The target is cytidine deaminase.

Target sequence: MDYKELAQKAIDAKSKAVATYSNFHVGSAILTKAGKIYQGANIENSSYGLTICAERTAVFTAVLDGEREFEAVAIASDLDGFCSPCGACRQVLLDLCGKDVDIVLVDSKSNLRTYKLQELIPHSFGEENLK

Starting minibinder: QSPRERLEILKAEFEYLLEYFRERGDNYYAYIAYQALAEITFTLNNIDYFESKEYLRDFINYMALFADYMRSKMQ

All structures and binding effects described here were predicted by computer, and none was measured.

The first mutant changed the binder's tyrosine 31 to valine, glutamate 39 to arginine and phenylalanine 42 to histidine. It ranked far worse than the starting design, which remained the reference, and could not be placed reliably on the target. These helix 2 residues had touched the target's Tyr48, Arg90 and Pro122, respectively. Swapping a salt-bridge partner of Arg90 for another positive charge may have hurt, though no edit was tested alone.

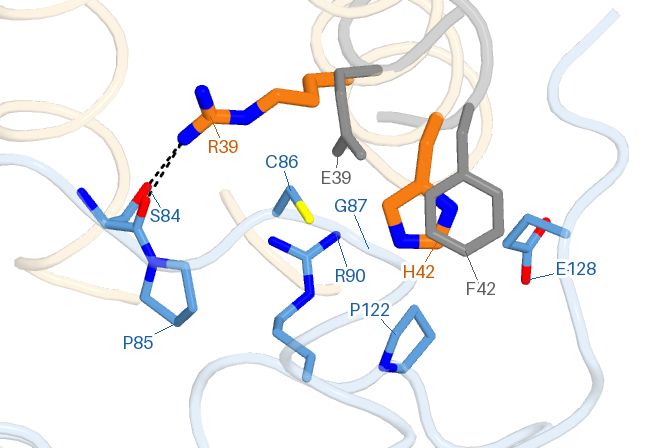
Glutamate 39 to arginine and phenylalanine 42 to histidine near the target's Cys86, Arg90 and Pro122, with old side chains gray, new ones orange and target residues blue. In every panel, a dashed line is a polar contact in that particular model; the text follows the consensus of the predictions, so the two can differ.

Next came tyrosine 28 to phenylalanine, glutamate 39 to aspartate and serine 52 to asparagine. The ranking was about level, so the reference stayed. Phe28 kept the packing against the target's Tyr21, Ser22, Glu44 and Tyr48 but lost the hydrogen bond to Thr51, suggesting that the hydroxyl was dispensable. Asp39 still paired with the target's Arg90, while Asn52, in the binder's loop, lost touch with Glu119.

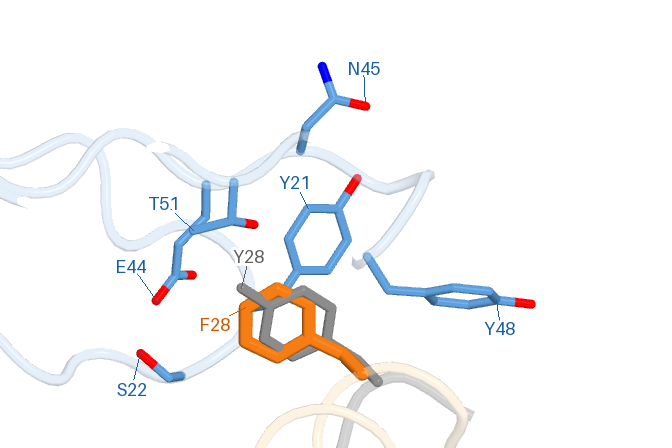
Tyrosine 28 to phenylalanine among the target's Tyr21, Ser22, Tyr48 and Thr51.

Changing tyrosine 69 to valine, in helix 3, gave a far worse ranking and no dependable complex. The tyrosine had lain against the target's Phe24 and hydrogen-bonded to the backbone of Ser22. Valine is short and has no hydroxyl, so it probably could do neither job.

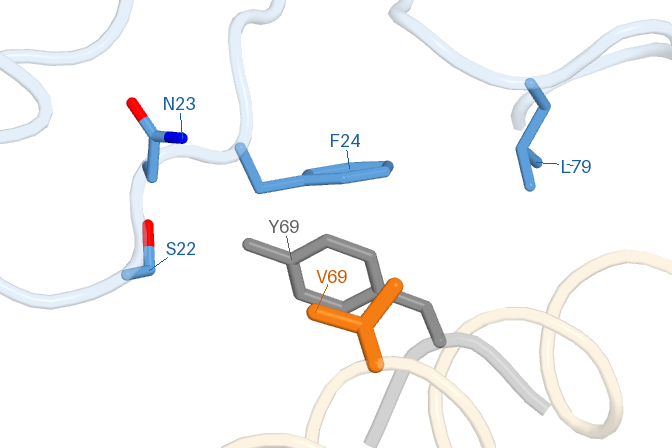
Tyrosine 69 to valine beside the target's Ser22 and Phe24.

A mutant combining asparagine 27 to aspartate, phenylalanine 50 to leucine and aspartate 58 to glycine ranked far worse, with its position uncertain. Asn27 had touched the target's Tyr48, and Phe50 had covered Leu120, Ile121 and Pro122. Glycine removed the side chain that bonded to the target's Arg113 and Tyr115, and could also have loosened helix 3.

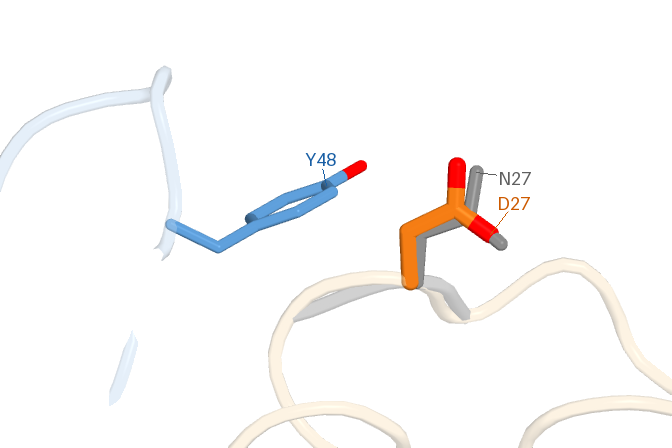
Asparagine 27 to aspartate by the target's Tyr48, overlaid on the reference pose.

Tyrosine 28 to arginine, glutamate 39 to methionine and glutamate 54 to proline together ranked far worse. No convincing binding mode emerged. The edits removed a ring beside the target's Tyr21 and Tyr48, along with the acids facing Arg90 and Arg113. Proline, lacking a backbone NH, may also have disturbed helix 3.

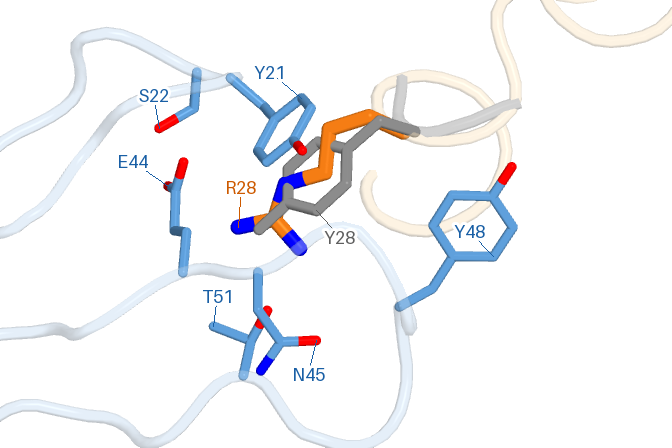
Tyrosine 28 to arginine near the target's Tyr21 and Tyr48, overlaid on the reference pose.

With glutamate 39 to glutamine, glutamate 54 to lysine and aspartate 58 to glutamate, the ranking was far worse and the docking unreliable. All these positions had formed salt bridges with target arginines. Lys54 might have been repelled by the target's Arg113, but its effect could not be separated from the others.

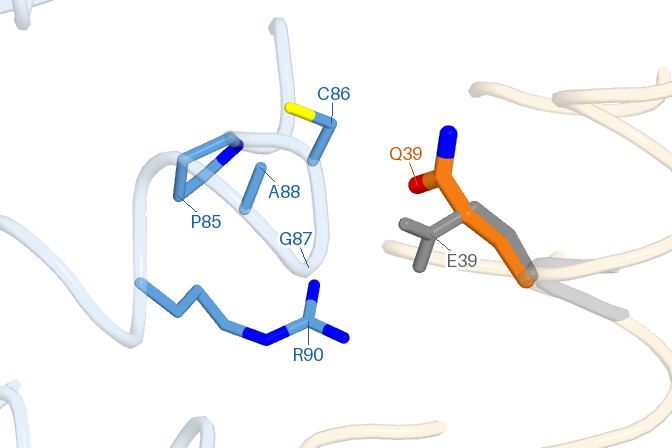
Glutamate 39 to glutamine near the target's Cys86, Gly87 and Arg90, overlaid on the reference pose.

Leucine 65 to arginine, in helix 3, ranked worse. The leucine had only grazed the target's loop of Leu79, Asp80 and Gly81. Arginine rested against Asp80 and Gly81 without forming a salt bridge, and the binder's Tyr28 and Tyr55 lost hydrogen bonds elsewhere. An opposite charge nearby was apparently not enough.

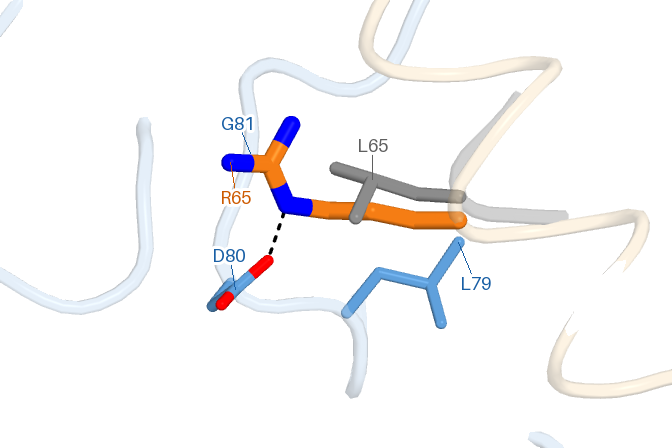
Leucine 65 to arginine against the target's Leu79, Asp80 and Gly81.

The following mutant carried glutamate 54 to glutamine, tyrosine 55 to phenylalanine and leucine 65 to glutamate. It ranked better and became the reference. Gln54 gave up the salt bridge to the target's Arg113 but lay against it and Tyr115. Phe55 traded a hydrogen bond to the target's Ser84 for packing against Ser84 and Arg90, while keeping Tyr115 and Leu120. Glu65 hydrogen-bonded to the backbone of the target's Asp80 and Gly81, which may have outweighed the nearby like charge. No single edit could be credited.

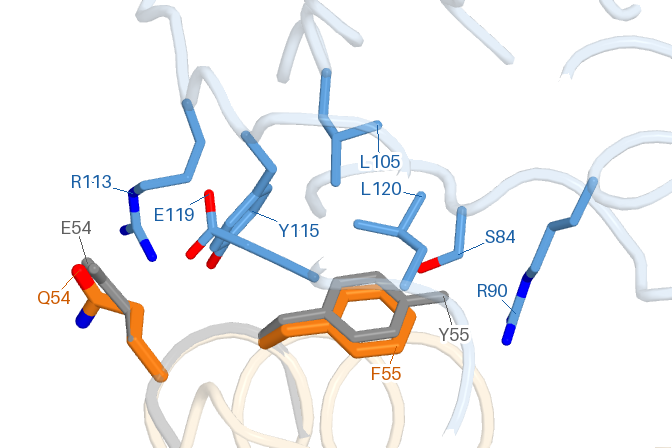
Tyrosine 55 to phenylalanine and glutamate 54 to glutamine near the target's Ser84, Arg113, Tyr115 and Leu120.

On that background, phenylalanine 42 to leucine, glutamate 51 to lysine and glutamate 65 to aspartate ranked far worse. Leu42 touched the target's Phe125 instead of Pro122, and Lys51 lost the hydrogen bond to His123. The shorter Asp65 still reached the backbone of the target's Gly81 but no longer that of Asp80, and the binder's Tyr62 lost its bond to Ser77. Several losses may have added up.

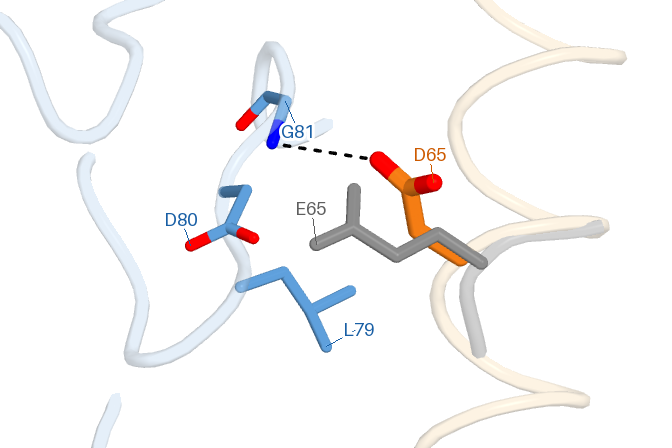
Glutamate 65 to aspartate beside the target's Leu79, Asp80 and Gly81.

Tyrosine 31 to glutamate ranked better and was carried forward. The ring had covered the target's Tyr48 and Gly49, whereas glutamate touched only Tyr48. Elsewhere, the binder's Glu51 lost both its bond to the target's His123 and its unfavorable closeness to Glu119. These contacts did not clearly explain the gain.

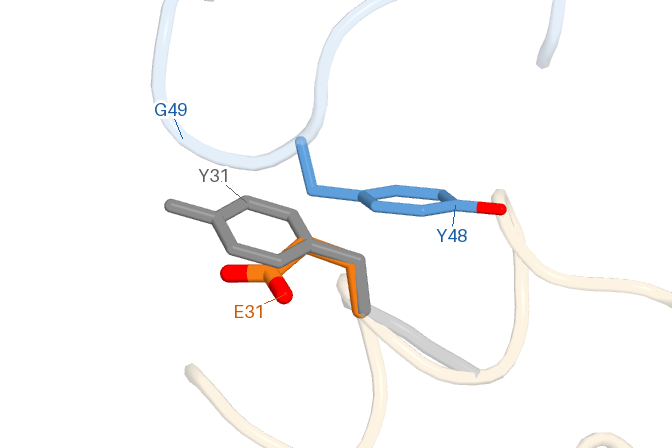
Tyrosine 31 to glutamate next to the target's Tyr48 and Gly49.

Reverting glutamine 54 to glutamate left the ranking essentially unchanged, and glutamine was kept. In this reference Gln54 only brushed the target's Arg113 and Tyr115. Glu54 met Tyr115 through packing and a backbone hydrogen bond but made no salt bridge, so the charge seemed to add little.

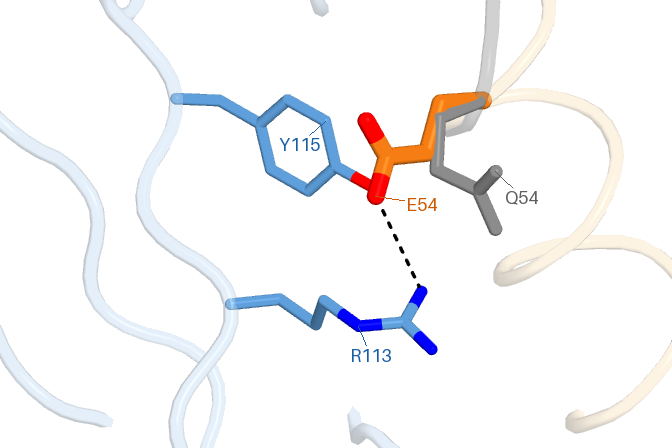
Glutamine 54 to glutamate by the target's Arg113 and Tyr115.

Then came tyrosine 28 to isoleucine, isoleucine 32 to methionine and phenylalanine 50 to tyrosine. This mutant ranked better and took over as the reference. Ile28 kept the contacts with the target's Tyr21 and Tyr48 and added Ser22. The longer Met32 settled against the target's Ser22 and Tyr48, where isoleucine had scarcely reached Ser22. Tyr50 added the target's Ile121 to Leu120 and Pro122. Fuller packing at both patches plausibly helped, though each edit's share was unknown.

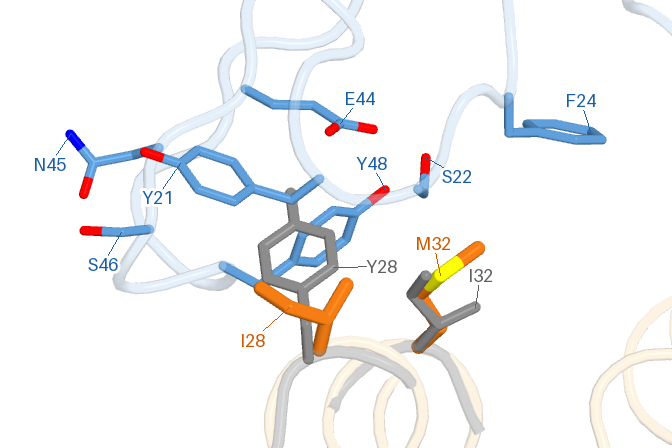
Tyrosine 28 to isoleucine and isoleucine 32 to methionine near the target's Tyr21, Ser22 and Tyr48.

Methionine 32 to alanine, aspartate 58 to glutamine and glutamate 65 to alanine produced a far worse ranking, with no trustworthy placement. The alanines were presumably too short to pack against the target's Tyr48 or bond to the backbone of Asp80 and Gly81. Neutral Gln58 could not replace the salt bridge to the target's Arg113.

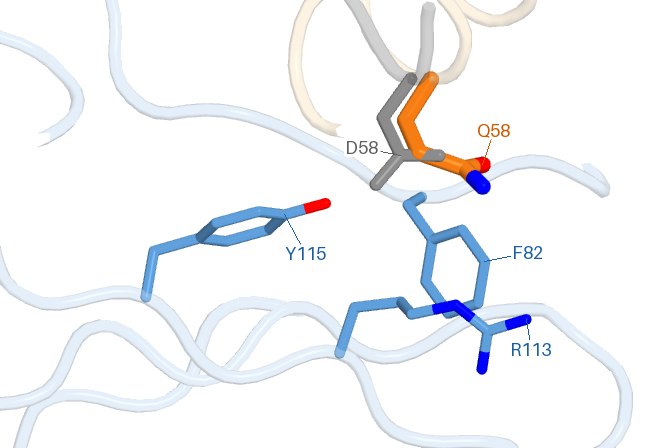
Aspartate 58 to glutamine near the target's Phe82, Arg113 and Tyr115.

On its own, glutamate 39 to aspartate ranked worse. Aspartate kept the contact with the target's Cys86 and even gained a hydrogen bond to the backbone of Gly87, so local contacts did not explain the drop. The binder's Tyr49 lost its backbone bond to the target's His123, but that had also happened in the earlier Asp39 mutant, which ranked level.

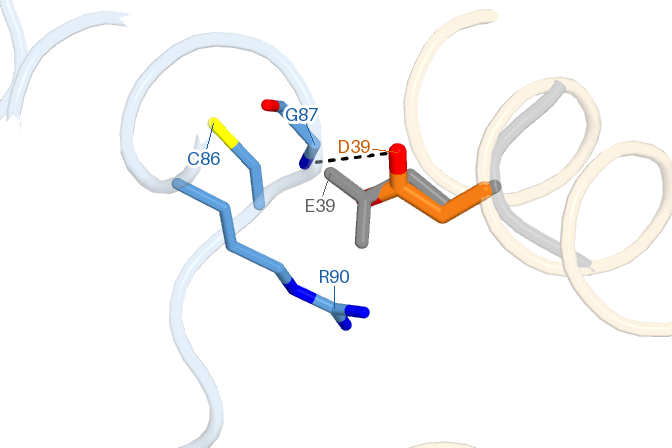
Glutamate 39 to aspartate beside the target's Cys86, Gly87 and Arg90.

The edit of phenylalanine 55 to valine ranked worse. Valine still touched the target's Tyr115 and Leu120 but fell short of Ser84, and the binder's Phe42 lost contact with Phe125. This site probably needed the reach of a ring.

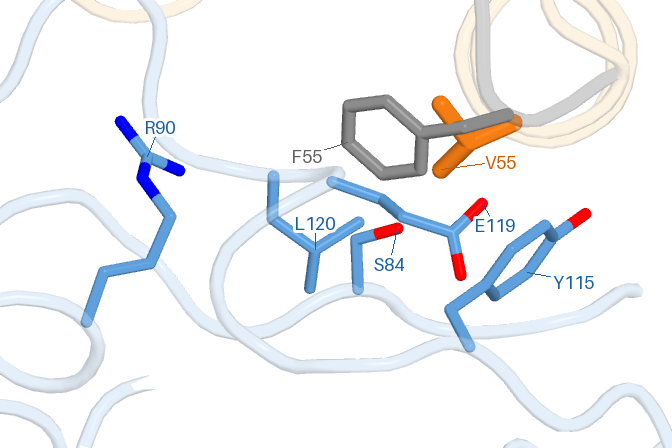
Phenylalanine 55 to valine among the target's Ser84, Tyr115 and Leu120.

A worse ranking also followed glutamine 54 to methionine. Glutamine had packed against the target's Arg113 and Tyr115, with a backbone hydrogen bond to the latter, while methionine made only a glancing contact with Tyr115. Since glutamate had been tolerated, the position seemed to prefer a polar side chain.

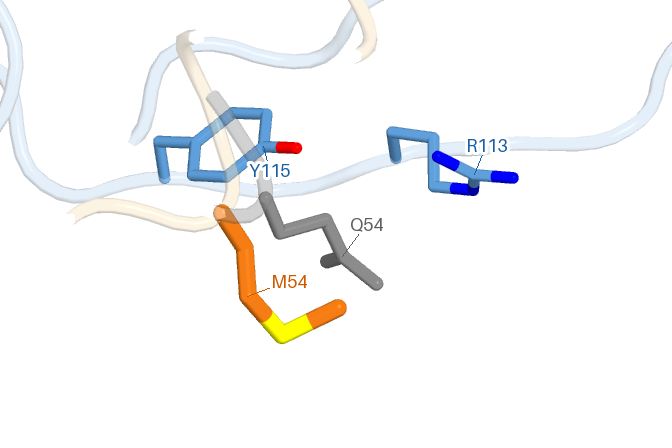
Glutamine 54 to methionine near the target's Arg113 and Tyr115.

Combining methionine 32 to leucine, tyrosine 50 to phenylalanine and glutamine 54 to glutamate ranked far worse. Leu32 lost the target's Ser22, Phe50 lost Ile121, and Glu54 exchanged its Tyr115 contacts for a salt bridge to Arg113. The Glu54 edit had been neutral in an earlier background, which cast suspicion on the lost packing without proving it responsible.

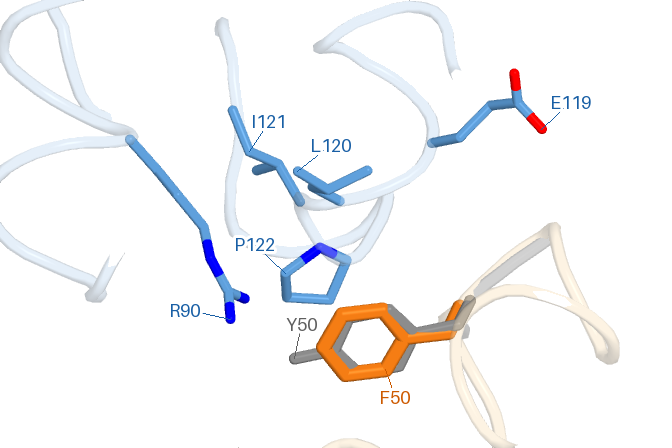
Tyrosine 50 to phenylalanine against the target's Leu120, Ile121 and Pro122.

When phenylalanine 66 was changed to leucine, the mutant ranked worse. In helix 3, the ring had spanned the target's Phe24 and Leu79, but leucine reached only Leu79. The binder's Met32 moved from the target's Ser22 to Phe24, which apparently did not make up for the lost aromatic contact.

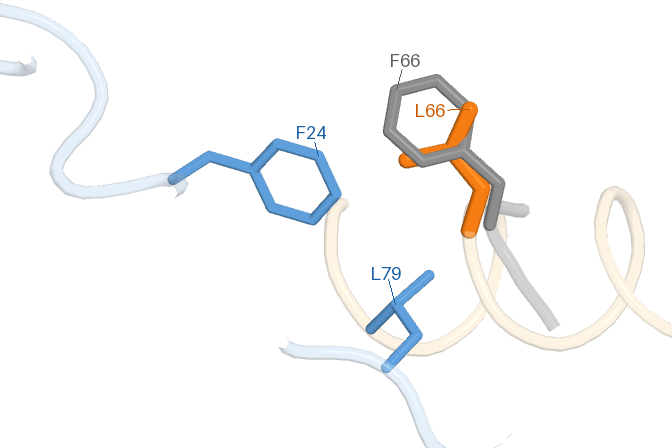
Phenylalanine 66 to leucine by the target's Phe24 and Leu79.

Tyrosine 49 to tryptophan, aspartate 58 to glutamate and phenylalanine 59 to glycine ranked far worse. Trp49 lay along the target's Glu119 to Pro122 without the backbone bond to His123, and the binder's Tyr50 lost Leu120 and Ile121. Glu58 kept the salt bridge to the target's Arg113 but dropped the hydrogen bond to Tyr115. Phe59 had hardly touched the target, though glycine there may have weakened helix 3.

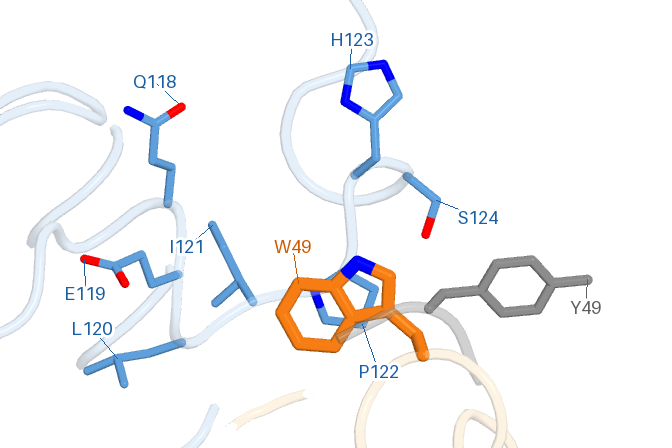
Tyrosine 49 to tryptophan along the target's Glu119, Leu120, Ile121, Pro122 and His123.

The best design overall ranked far better than the start and had a confidently predicted interface. Its new residues were Ile28, Glu31, Met32, Tyr50, Gln54, Phe55 and Glu65.

Final sequence: QSPRERLEILKAEFEYLLEYFRERGDNIYAEMAYQALAEITFTLNNIDYYESKQFLRDFINYMAEFADYMRSKMQ

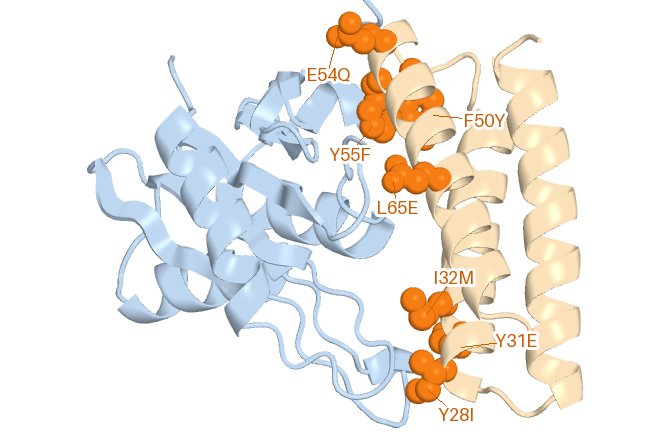
The final complex, with the target pale blue, the binder pale orange and the changed side chains as orange spheres.

The predictions favored broad packing supported by well-placed polar groups. In binder helix 2, that meant nonpolar Ile28 and Met32 against the target's Ser22 and Tyr48, and glutamate at 31 and 39. The target's stretch from Leu120 to Phe125 was covered by the binder's aromatic Phe42, Tyr49 and Tyr50, though their individual importance was not isolated.

In helix 3, single edits gave the clearest support for rings at 55, facing the target's Ser84, Tyr115 and Leu120, and at 66 and 69, facing Phe24. The top-ranked designs also had a polar residue at 54, aspartate at 58 for the target's Arg113 and Tyr115, Tyr62 against the loop around Leu79, and glutamate at 65 to reach that loop's backbone.

The predictions argued against shrinking those rings, shortening Glu39, and placing methionine at 54 or arginine at 65. Positive charges facing the target's arginines, and glycine or proline in helix 3, also looked worth avoiding, although they were only tried alongside other edits.